The target was a bacterial dTDP-6-deoxy-L-talose 4-dehydrogenase (NAD+).

Here is its sequence: MPHIALTGATGFIGRHVLAELTARGFDVVAATRGDGTALPQYENVRWVTLDIASAPEQAFERLGMPDTLIHLAWGGLPHYRARHHFETELPAHYSFLRQMVRAGVKSVLVSGTCLEYGLRSGALREDDPTAPVTPYGFAKDALRRQLEFLQRDSGFNLTWARLFFMHGEGQAATSLLPQLQQAVERGDPTFGMSRGDQLRDYLSVAEVARHLVTLALSGKNPGPVNVCSGVPRSVRGLVEQWLSDNDREIALDLGRYPYPDYEPMAFWGARNKLDSVLERQ

And here is the starting minibinder, 88 residues long: MEDEDYRLKVRKENGELQAVLIVLKENVEKYEKILDKLISDEKVKKVFIKLERFTKEFVEEMEKLVEKLEKKYPGKVDLNLIVEDVKR

The predicted pose of the binder on its target:
């Protein structure tokens, strides 16, 4: 049985990763920032208060001396343009991860982001050059590079899991599908959105969690891996499918909001590398 | 651009014109004309053509159309045909 630590365990993705780990029968040391968020109680989970941004002492021991670290914690989201990402988060997270691997962590999974690719359109491959255009994307890409240099001196496996778009229970209320659900439940006459013709890569958060756990426990050293469906969908198509799946209707006020200009009209993750790692499991 | 048969958005990204064409109805001749104009007249460098739930026969017709246009305009455009589901 690996000794597993999970940071970001109360976040949107982290809750589902924790649930998946416990469903597979693993013991987990789960970290939270101690912000008063209710902590789900699982028999095999020990909770620890840990704030990575404050550069906590003895983090390795406090996390139960893990051999496997699933690192999902990151502060300042969804404010992708804030300098906080490279002024505070980047140095703190590198210091934390360096401490962990030097103390004995053998397998590190860190959540990355498709924003590392920047404005590149089409199928995004892990070996494509990165060119982030936001402080968040830059900080994540920089951390990945720092960890790759650290690997030259330290014997650990790295999974840098580049996440695309997700949906599911616990998603922020300001996200597209939660807002759609709220509009339908209120009986709103219309739901305002962009024209919705942009193409994006979506997975359920439960499926993302299953992939992250499998990757973290694979025993492999893949470096960057897209965690993605590999099949782009229009945002309007996603909304219409949600309405159909839930047997609900609402008039769409298309074009009420502009398309985001900080993202390409069409991008998705190439899934070949993910499938290769998953197939050997 | 909206039409009952398709939706089209053209935008300049990273110094190049790119287009997303969402196909809503089976009308290969209309899409040939649209794509031909995008490539030859408007100099679009990359087109993403989305087919969500169409018959296998229509998907094959669109695949043949993409091949035809790639041969007609060698090296001029990157045509990406994206098929999510095939209608049974």
């Amino acid at each position: 049985m690996p000794h597993i630590a999970l940071t970001g365990a109360t976040g949107f993705i982290g809750r589902h990763v924790l649930a998946e780990l416990t469903a597979r029968g693993f013991d987990v040391v789960a970290a939270t920032r101690g912000d008063g968020t209710a902590l789900p109680q699982y028999e095999n989970v020990r909770w620890v208060t840990l704030d990575i941004a404050s550069a906590p002492e003895q983090a390795f021991e406090r996390l139960g001396m893990p051999d496997t670290l699933i690192h999902l914690a990151w502060g300042g989201l969804p404010h992708y343009r804030a300098r906080h990402h490279f002024e505070t988060e980047l140095p703190a997270h590198y210091s934390f991860l360096r401490q962990m691997v030097r103390a004995g962590v053998k397998s590190v999974l860190v959540s990355g982001t498709c924003l590392e690719y920047g404005l590149r359109s089409g199928a995004l491959r892990e070996d494509d050059p990165t060119a982030p255009v936001t402080p968040y994307g830059f900080a994540k890409d920089a951390l990945r590079r720092q960890l790759e240099f650290l690997q030259r001196d330290s014997g650990f496996n790295l999974t840098w899991a580049r996440l695309f778009f997700m949906h599911g229970e616990g998603q922020a209320a300001t996200s597209l599908l939660p807002q759609l659900q709220q509009a339908v439940e209120r009986g709103d006459p219309t739901f305002g959105m962009s024209r919705g013709d942009q193409l994006r890569d979506y997975l359920s958060v439960a499926e993302v969690a299953r992939h992250l756990v499998t990757l973290a426990l694979s025993g492999k050293n893949p470096g960057p891996v897209n965690v993605c469906s590999g099949v782009p969908r229009s945002v309007r198509g996603l909304v219409e499918q949600w309405l159909s799946d839930n047997d609900r209707e609402i008039a769409l006020d298309l074009g009420r909001y502009p398309y985001p200009d900080y993202e390409p009209m069409a991008f998705w993750g190439a899934r070949n590398k993910l499938d290769s790692v998953l197939e050997r499991q | 651009m909206e039409d009952e048969d398709y939706r089209l958005k053209v935008r300049k990204e990273n110094g190049e014109l790119q287009a997303v064409l969402i196909v809503l109805k089976e009308n290969v001749e209309k899409y040939e004309k649209i794509l031909d104009k995008l490539i030859s007249d408007e100099k679009v460098k990359k087109v993403f053509i989305k087919l969500e739930r169409f018959t296998k026969e229509f998907v094959e017709e669109m695949e043949k159309l993409v091949e035809k246009l790639e041969k007609k305009y060698p090296g001029k455009v990157d045509l990406n045909l994206i098929v999510e589901d095939v209608k049974r």

Every structure and binding effect we will discuss was computed, not measured, and may be mistaken.

## Phe48 to Tyr

Let's begin on the binder's third strand, where Phe48 to Tyr added a hydroxyl to an aromatic ring. The starting design could not be placed reliably on the target, so I can't tell you what the phenylalanine touched.

The mutant was predicted to bind more weakly. Its placement was uncertain too, which left no contacts to explain the result.

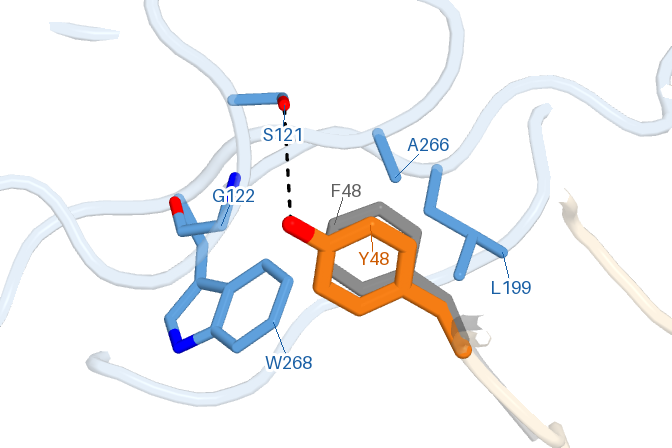
Phe48 to Tyr, with the old side chain in gray, the new one in orange, and target residues Ser121, Gly122, Leu199, Ala266 and Trp268 in blue. Throughout, dashed lines are the polar contacts of just the one model drawn; the text counts only contacts that most of the models share.

## Ile82 to Val

Back on the starting design, Ile82 to Val trimmed one carbon from a fourth-strand residue with no known partners.

The calculation disfavored it. A little hydrophobic packing may have been lost, but with neither version clearly docked, that was only a guess.

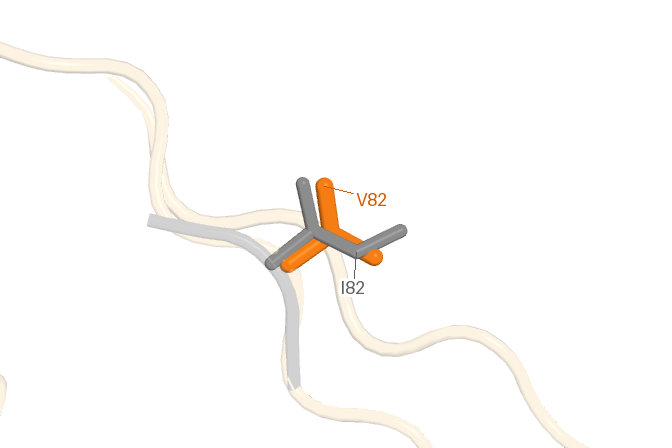
Ile82 to Val, with the old binder laid onto the mutant's placement and no target residue near enough to draw.

## Glu2 to Asp

In the binder's N-terminal loop, Glu2 to Asp kept the negative charge on a shorter side chain. The glutamate had no contacts we could trust.

This was a poorer predicted binder, still lacking a definite position and offering no structural explanation.

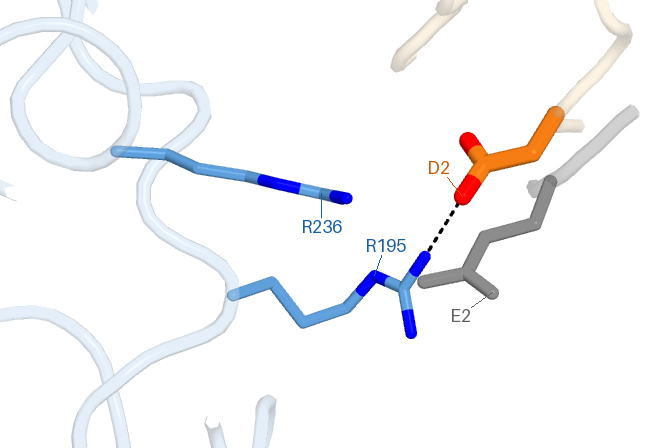
Glu2 to Asp, shown with the target's Arg195 and Arg236.

## Ile22 to Met

On the second strand, Ile22 to Met exchanged a branched hydrophobic side chain, its partners unknown, for a longer, more flexible one.

The mutation was predicted to be harmful, and the docking stayed unresolved. Isoleucine generally suits a strand better than methionine does, which may have mattered.

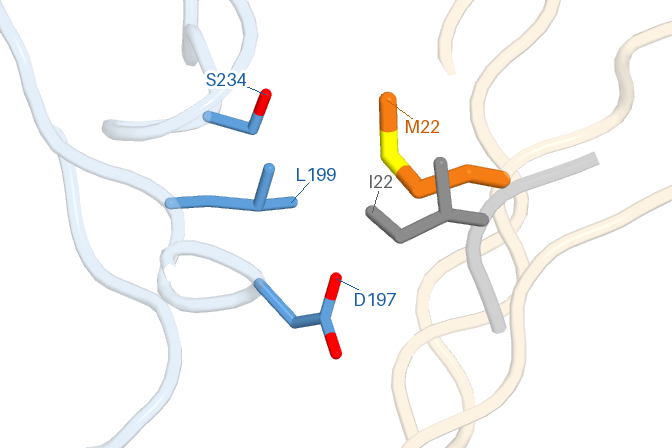
Ile22 to Met, shown with the target's Asp197, Leu199 and Ser234.

## Glu2 to Gln

Glu2 to Gln took us back to the loop glutamate, whose contacts remained undefined. This time the length stayed and the charge went.

The prediction was for weaker binding, again without a dependable complex. Neither charge nor length alone seemed to substitute for glutamate, though no contacts told us why. The starting sequence remained the best design so far.

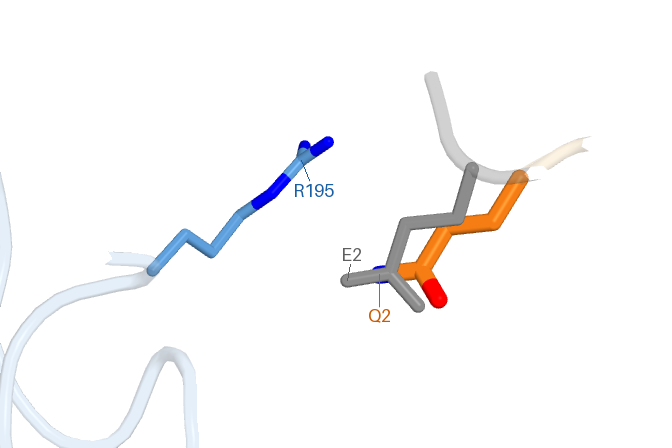
Glu2 to Gln, shown with the target's Arg195.

## Lys9 to His

Now consider the first strand. Lys9 to His replaced a long, positive side chain, with no established partner, by a compact and mostly neutral ring.

This mutant was predicted to bind far more tightly, and it became the best design so far. The binder now took up a well-defined position, with His9 resting against the target's Tyr259 and Met265. A small aromatic ring probably suited those aromatic and sulfur-containing neighbors better than lysine, whose charge is costly to shield from water. Histidine was carried forward.

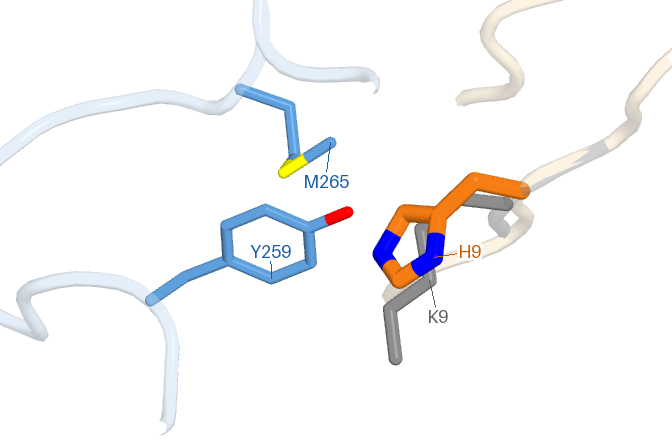
Lys9 to His, shown with the target's Tyr259 and Met265.

## Arg7 to Val

Two residues away on that strand, Arg7 to Val introduced a short hydrophobic side chain. The arginine had formed a salt bridge with the target's Asp197, but had also lain against the target's Arg236, bringing like charges together. Which would you expect to count for more?

The calculation strongly disfavored the mutant, which no longer docked convincingly. The salt bridge and the long side chain's packing apparently outweighed any repulsion, and Arg7 stayed.

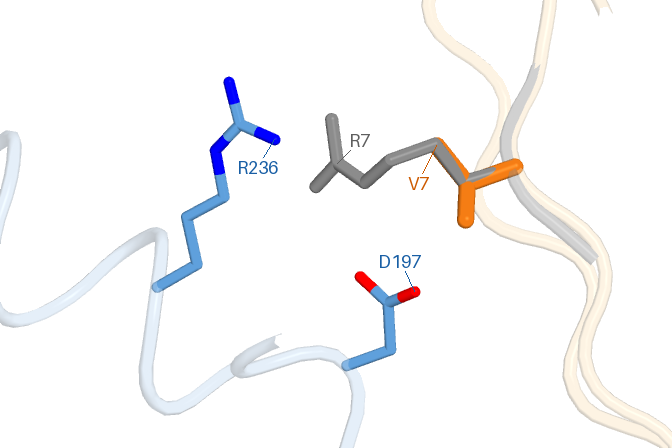
Arg7 to Val, with the mutant laid onto the earlier design's placement beside the target's Asp197 and Arg236.

## Ile49 to Leu

Ile49 to Leu moved a branch point in a third-strand side chain that had made no lasting contact with the target.

Predicted binding was essentially unchanged. Leucine did not engage the target consistently either, so a similar hydrophobic residue presumably served equally well. With nothing gained, the design kept Ile49.

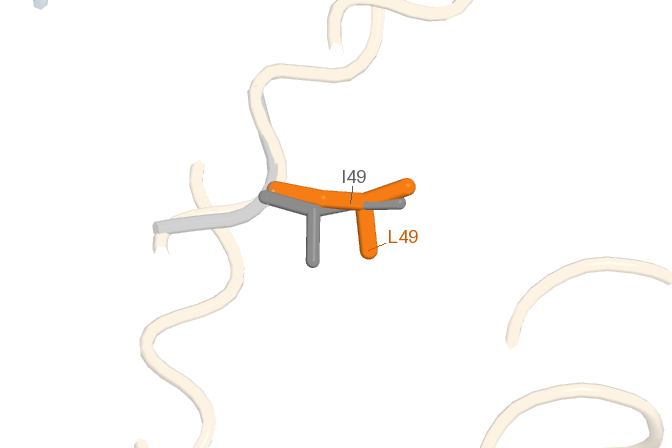
Ile49 to Leu, with no target residue close enough to show.

## Phe48 to Leu

Next door, Phe48 to Leu kept the hydrophobic character but removed the ring. In the best design so far, that phenylalanine sat against the target's Ser121, Gly122, Ala266 and Trp268.

Leucine made a much poorer predicted binder, with no reliable position on the target. I would infer that this patch needed a broad, flat face against the tryptophan and its small neighbors. Recall that tyrosine had been disfavored too, albeit in the starting design, so the preference may have been for a ring without a polar hydroxyl.

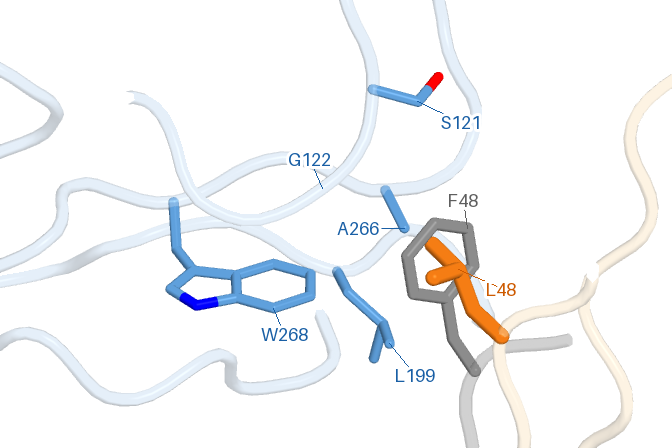
Phe48 to Leu, shown with the target's Ser121, Gly122, Leu199, Ala266 and Trp268.

## Val20 to Gly

On the second strand, Val20 to Gly deleted a side chain that had leaned on the target's Leu199.

The mutation was predicted to be very harmful, and the complex became uncertain. There were two plausible costs: the hydrophobic contact disappeared, and glycine's flexibility may have loosened the strand. This mutant could not separate them.

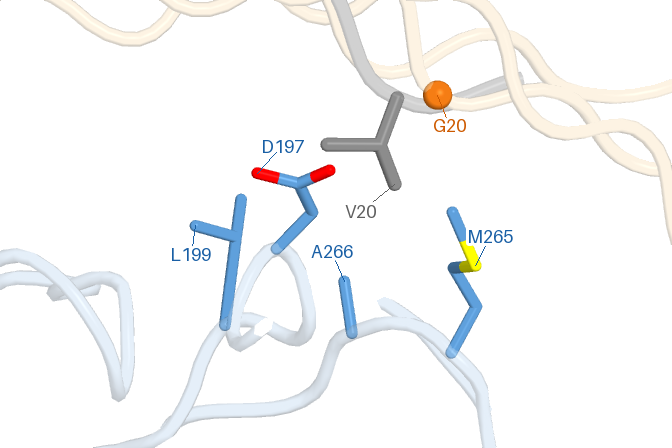
Val20 to Gly, shown with the target's Asp197, Leu199, Met265 and Ala266.

## Ile22 to Thr

Ile22 to Thr preserved the branching while making the side chain smaller and more polar. With the binder docked, the isoleucine had been in contact with the target's Asp197.

This mutant was predicted to bind far more weakly, and it lost its clear placement. A hydroxyl near an aspartate might sound attractive, but the position seemed to call for nonpolar bulk. Taken with the earlier methionine, the result suggested that isoleucine's shape mattered as well.

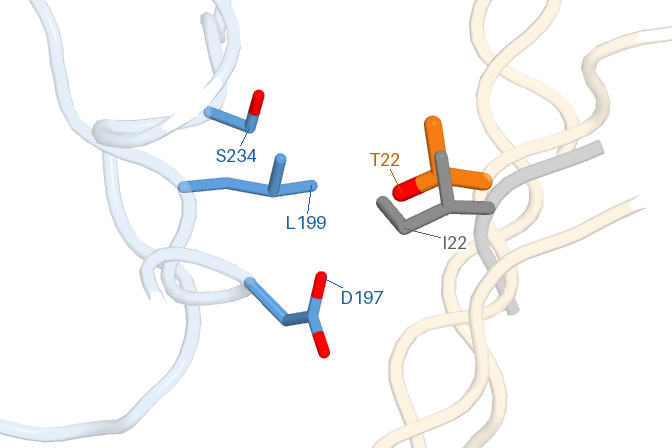
Ile22 to Thr, shown with the target's Asp197, Leu199 and Ser234.

## Arg7 to Gln

Arg7 to Gln put a neutral but fairly long, polar residue where arginine had paired with the target's Asp197, alongside the target's Arg236.

The result was a far poorer predicted binder that could not be positioned with confidence. Valine and glutamine had now fared alike despite their different chemistry, which pointed to what both lacked: arginine's positive charge and reach. The best design so far still carried only Lys9 to His.

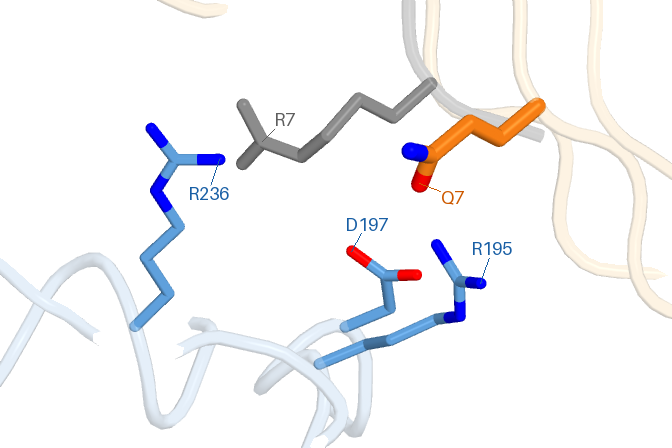
Arg7 to Gln, shown with the target's Arg195, Asp197 and Arg236.

## Glu63 to Arg

Let's move to the binder's second helix. Glu63 to Arg reversed the charge of a residue with no persistent partner on the target.

The calculation favored this mutation, and it joined His9 in the best design so far. Yet Arg63 found no regular partner either. Elsewhere, the binder's Arg11 gained a hydrogen bond to the backbone of the target's Pro260, while the binder's Arg53 lost one to the target's Gln241. The effect may have been indirect, through overall charge or the fold; the contacts did not settle it.

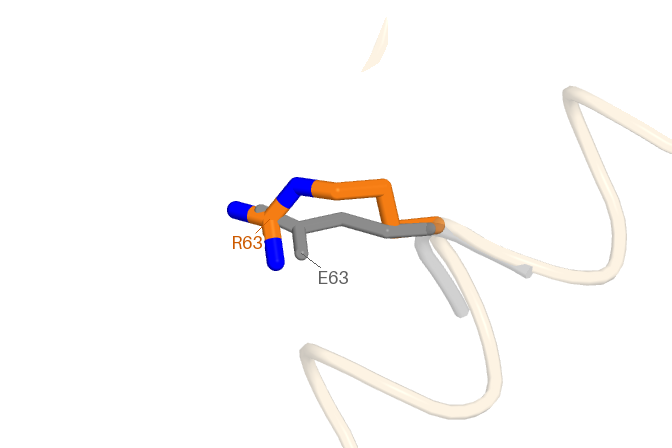
Glu63 to Arg, with no target residue within drawing distance.

## Met1 to Pro

At the binder's N-terminus, Met1 to Pro put a rigid ring in place of a flexible side chain that had only grazed the target's Arg195.

The mutant was predicted to bind more weakly and was set aside. Proline made no sustained contact, and the target's Ser121 switched its hydrogen bond from the binder's Lys46 to the binder's Glu13. Those small shifts offered no clear explanation.

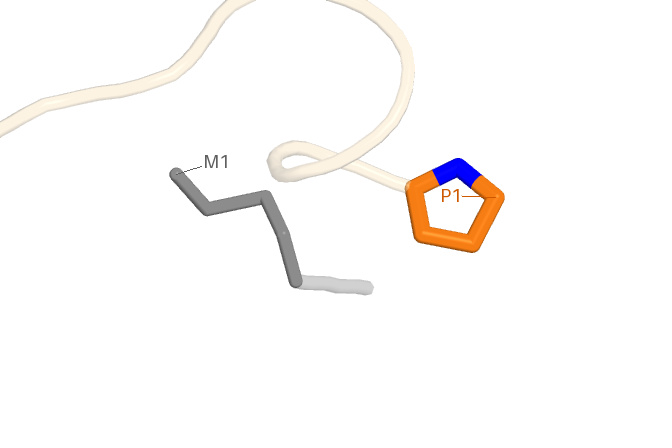
Met1 to Pro, with the old binder laid onto the mutant's placement and no target residue near enough to appear.

## His9 to Tyr

His9 to Tyr enlarged the ring on the first strand. By this stage, the histidine touched the target's Tyr259 and Met265, and also contacted the target's Asp197 and hydrogen-bonded to it.

The calculation disfavored tyrosine by a wide margin, so His9 stayed. Tyrosine kept all the same partners, and the differences lay elsewhere. The binder's Arg7 lost its packing against the target's Asp197 and Arg236 and came near the target's Arg195. The binder's Glu52 approached the target's Glu240, another pairing of like charges, and the hydrogen bond from the binder's Lys46 shifted to the backbone of the target's Ser121. My reading is that the larger ring nudged the binder out of its fit, even while its own contacts looked intact.

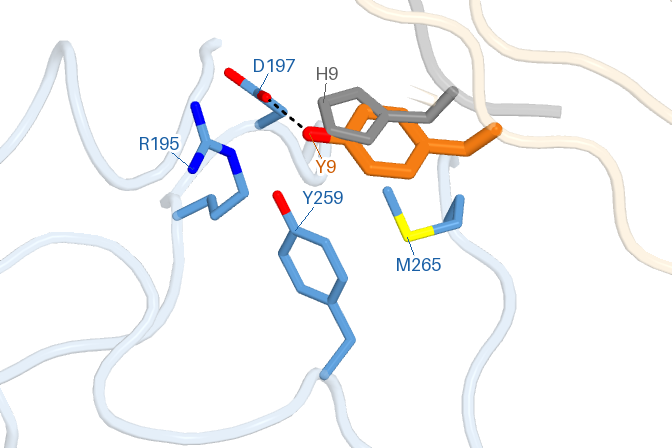
His9 to Tyr, shown with the target's Arg195, Asp197, Tyr259 and Met265.

## Arg11 to Tyr

Further along the first strand, Arg11 to Tyr traded a charged side chain for an aromatic one. The arginine had rested on the target's Met265 and hydrogen-bonded to the target backbone at Pro260 and Glu263.

The mutation was predicted to be helpful and was kept. Tyr11 retained the Met265 contact but neither hydrogen bond. The binder's His9 also let go of the target's Asp197, and the binder's Asn14 lost a hydrogen bond to the backbone of the target's Leu119. Those losses hardly explained the result. Perhaps a rigid ring against methionine was worth more than polar bonds that competed with water and pinned down a flexible arginine.

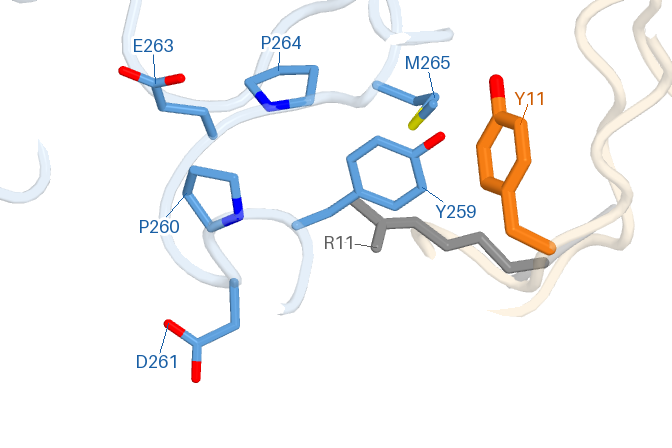
Arg11 to Tyr, shown with the target's Tyr259, Pro260, Asp261, Glu263, Pro264 and Met265.

## The design and its target

So where did we arrive? The overall best design combined Lys9 to His, Glu63 to Arg and Arg11 to Tyr. It was a far better predicted binder than the start, with a confidently modelled interface.

Here is its sequence: MEDEDYRLHVYKENGELQAVLIVLKENVEKYEKILDKLISDEKVKKVFIKLERFTKEFVEEMRKLVEKLEKKYPGKVDLNLIVEDVKR

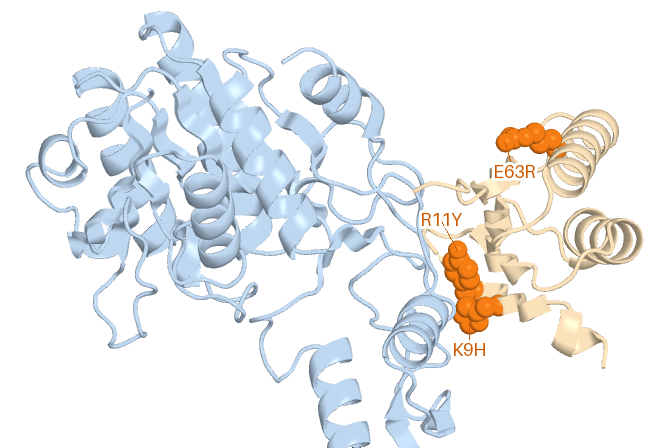
The whole final complex, with the target in pale blue, the binder in pale orange, and the side chains that differ from the start as orange spheres.

What should you take away? The predictions favored a sheet laid against a site made mostly of target loops. On the binder's first strand, they favored a long, positive arginine at position 7 for the target's Asp197, a compact histidine at 9 for its Tyr259 and Met265, and an aromatic tyrosine at 11 for that same methionine.

On the other strands, they favored branched hydrophobic residues at 20 and 22, against the target's Leu199 and Asp197 respectively, and phenylalanine at 48, against its Gly122, Ala266 and Trp268. The binder's Ile82 met the target's Pro232 and Trp268, though it was varied only before the binder had docked. The binder's Glu13, Lys50 and Glu84 also made contacts but went untested, and Arg63 was favored without a direct partner.

The changes to avoid, by these predictions, were removing the charge and reach at 7, placing lysine or a larger ring at 9, and shrinking the hydrophobic side chains at 20, 22 or 48. Around the salt bridge from Arg7, the calculation appeared to favor closely fitting side chains over additional hydrogen bonds.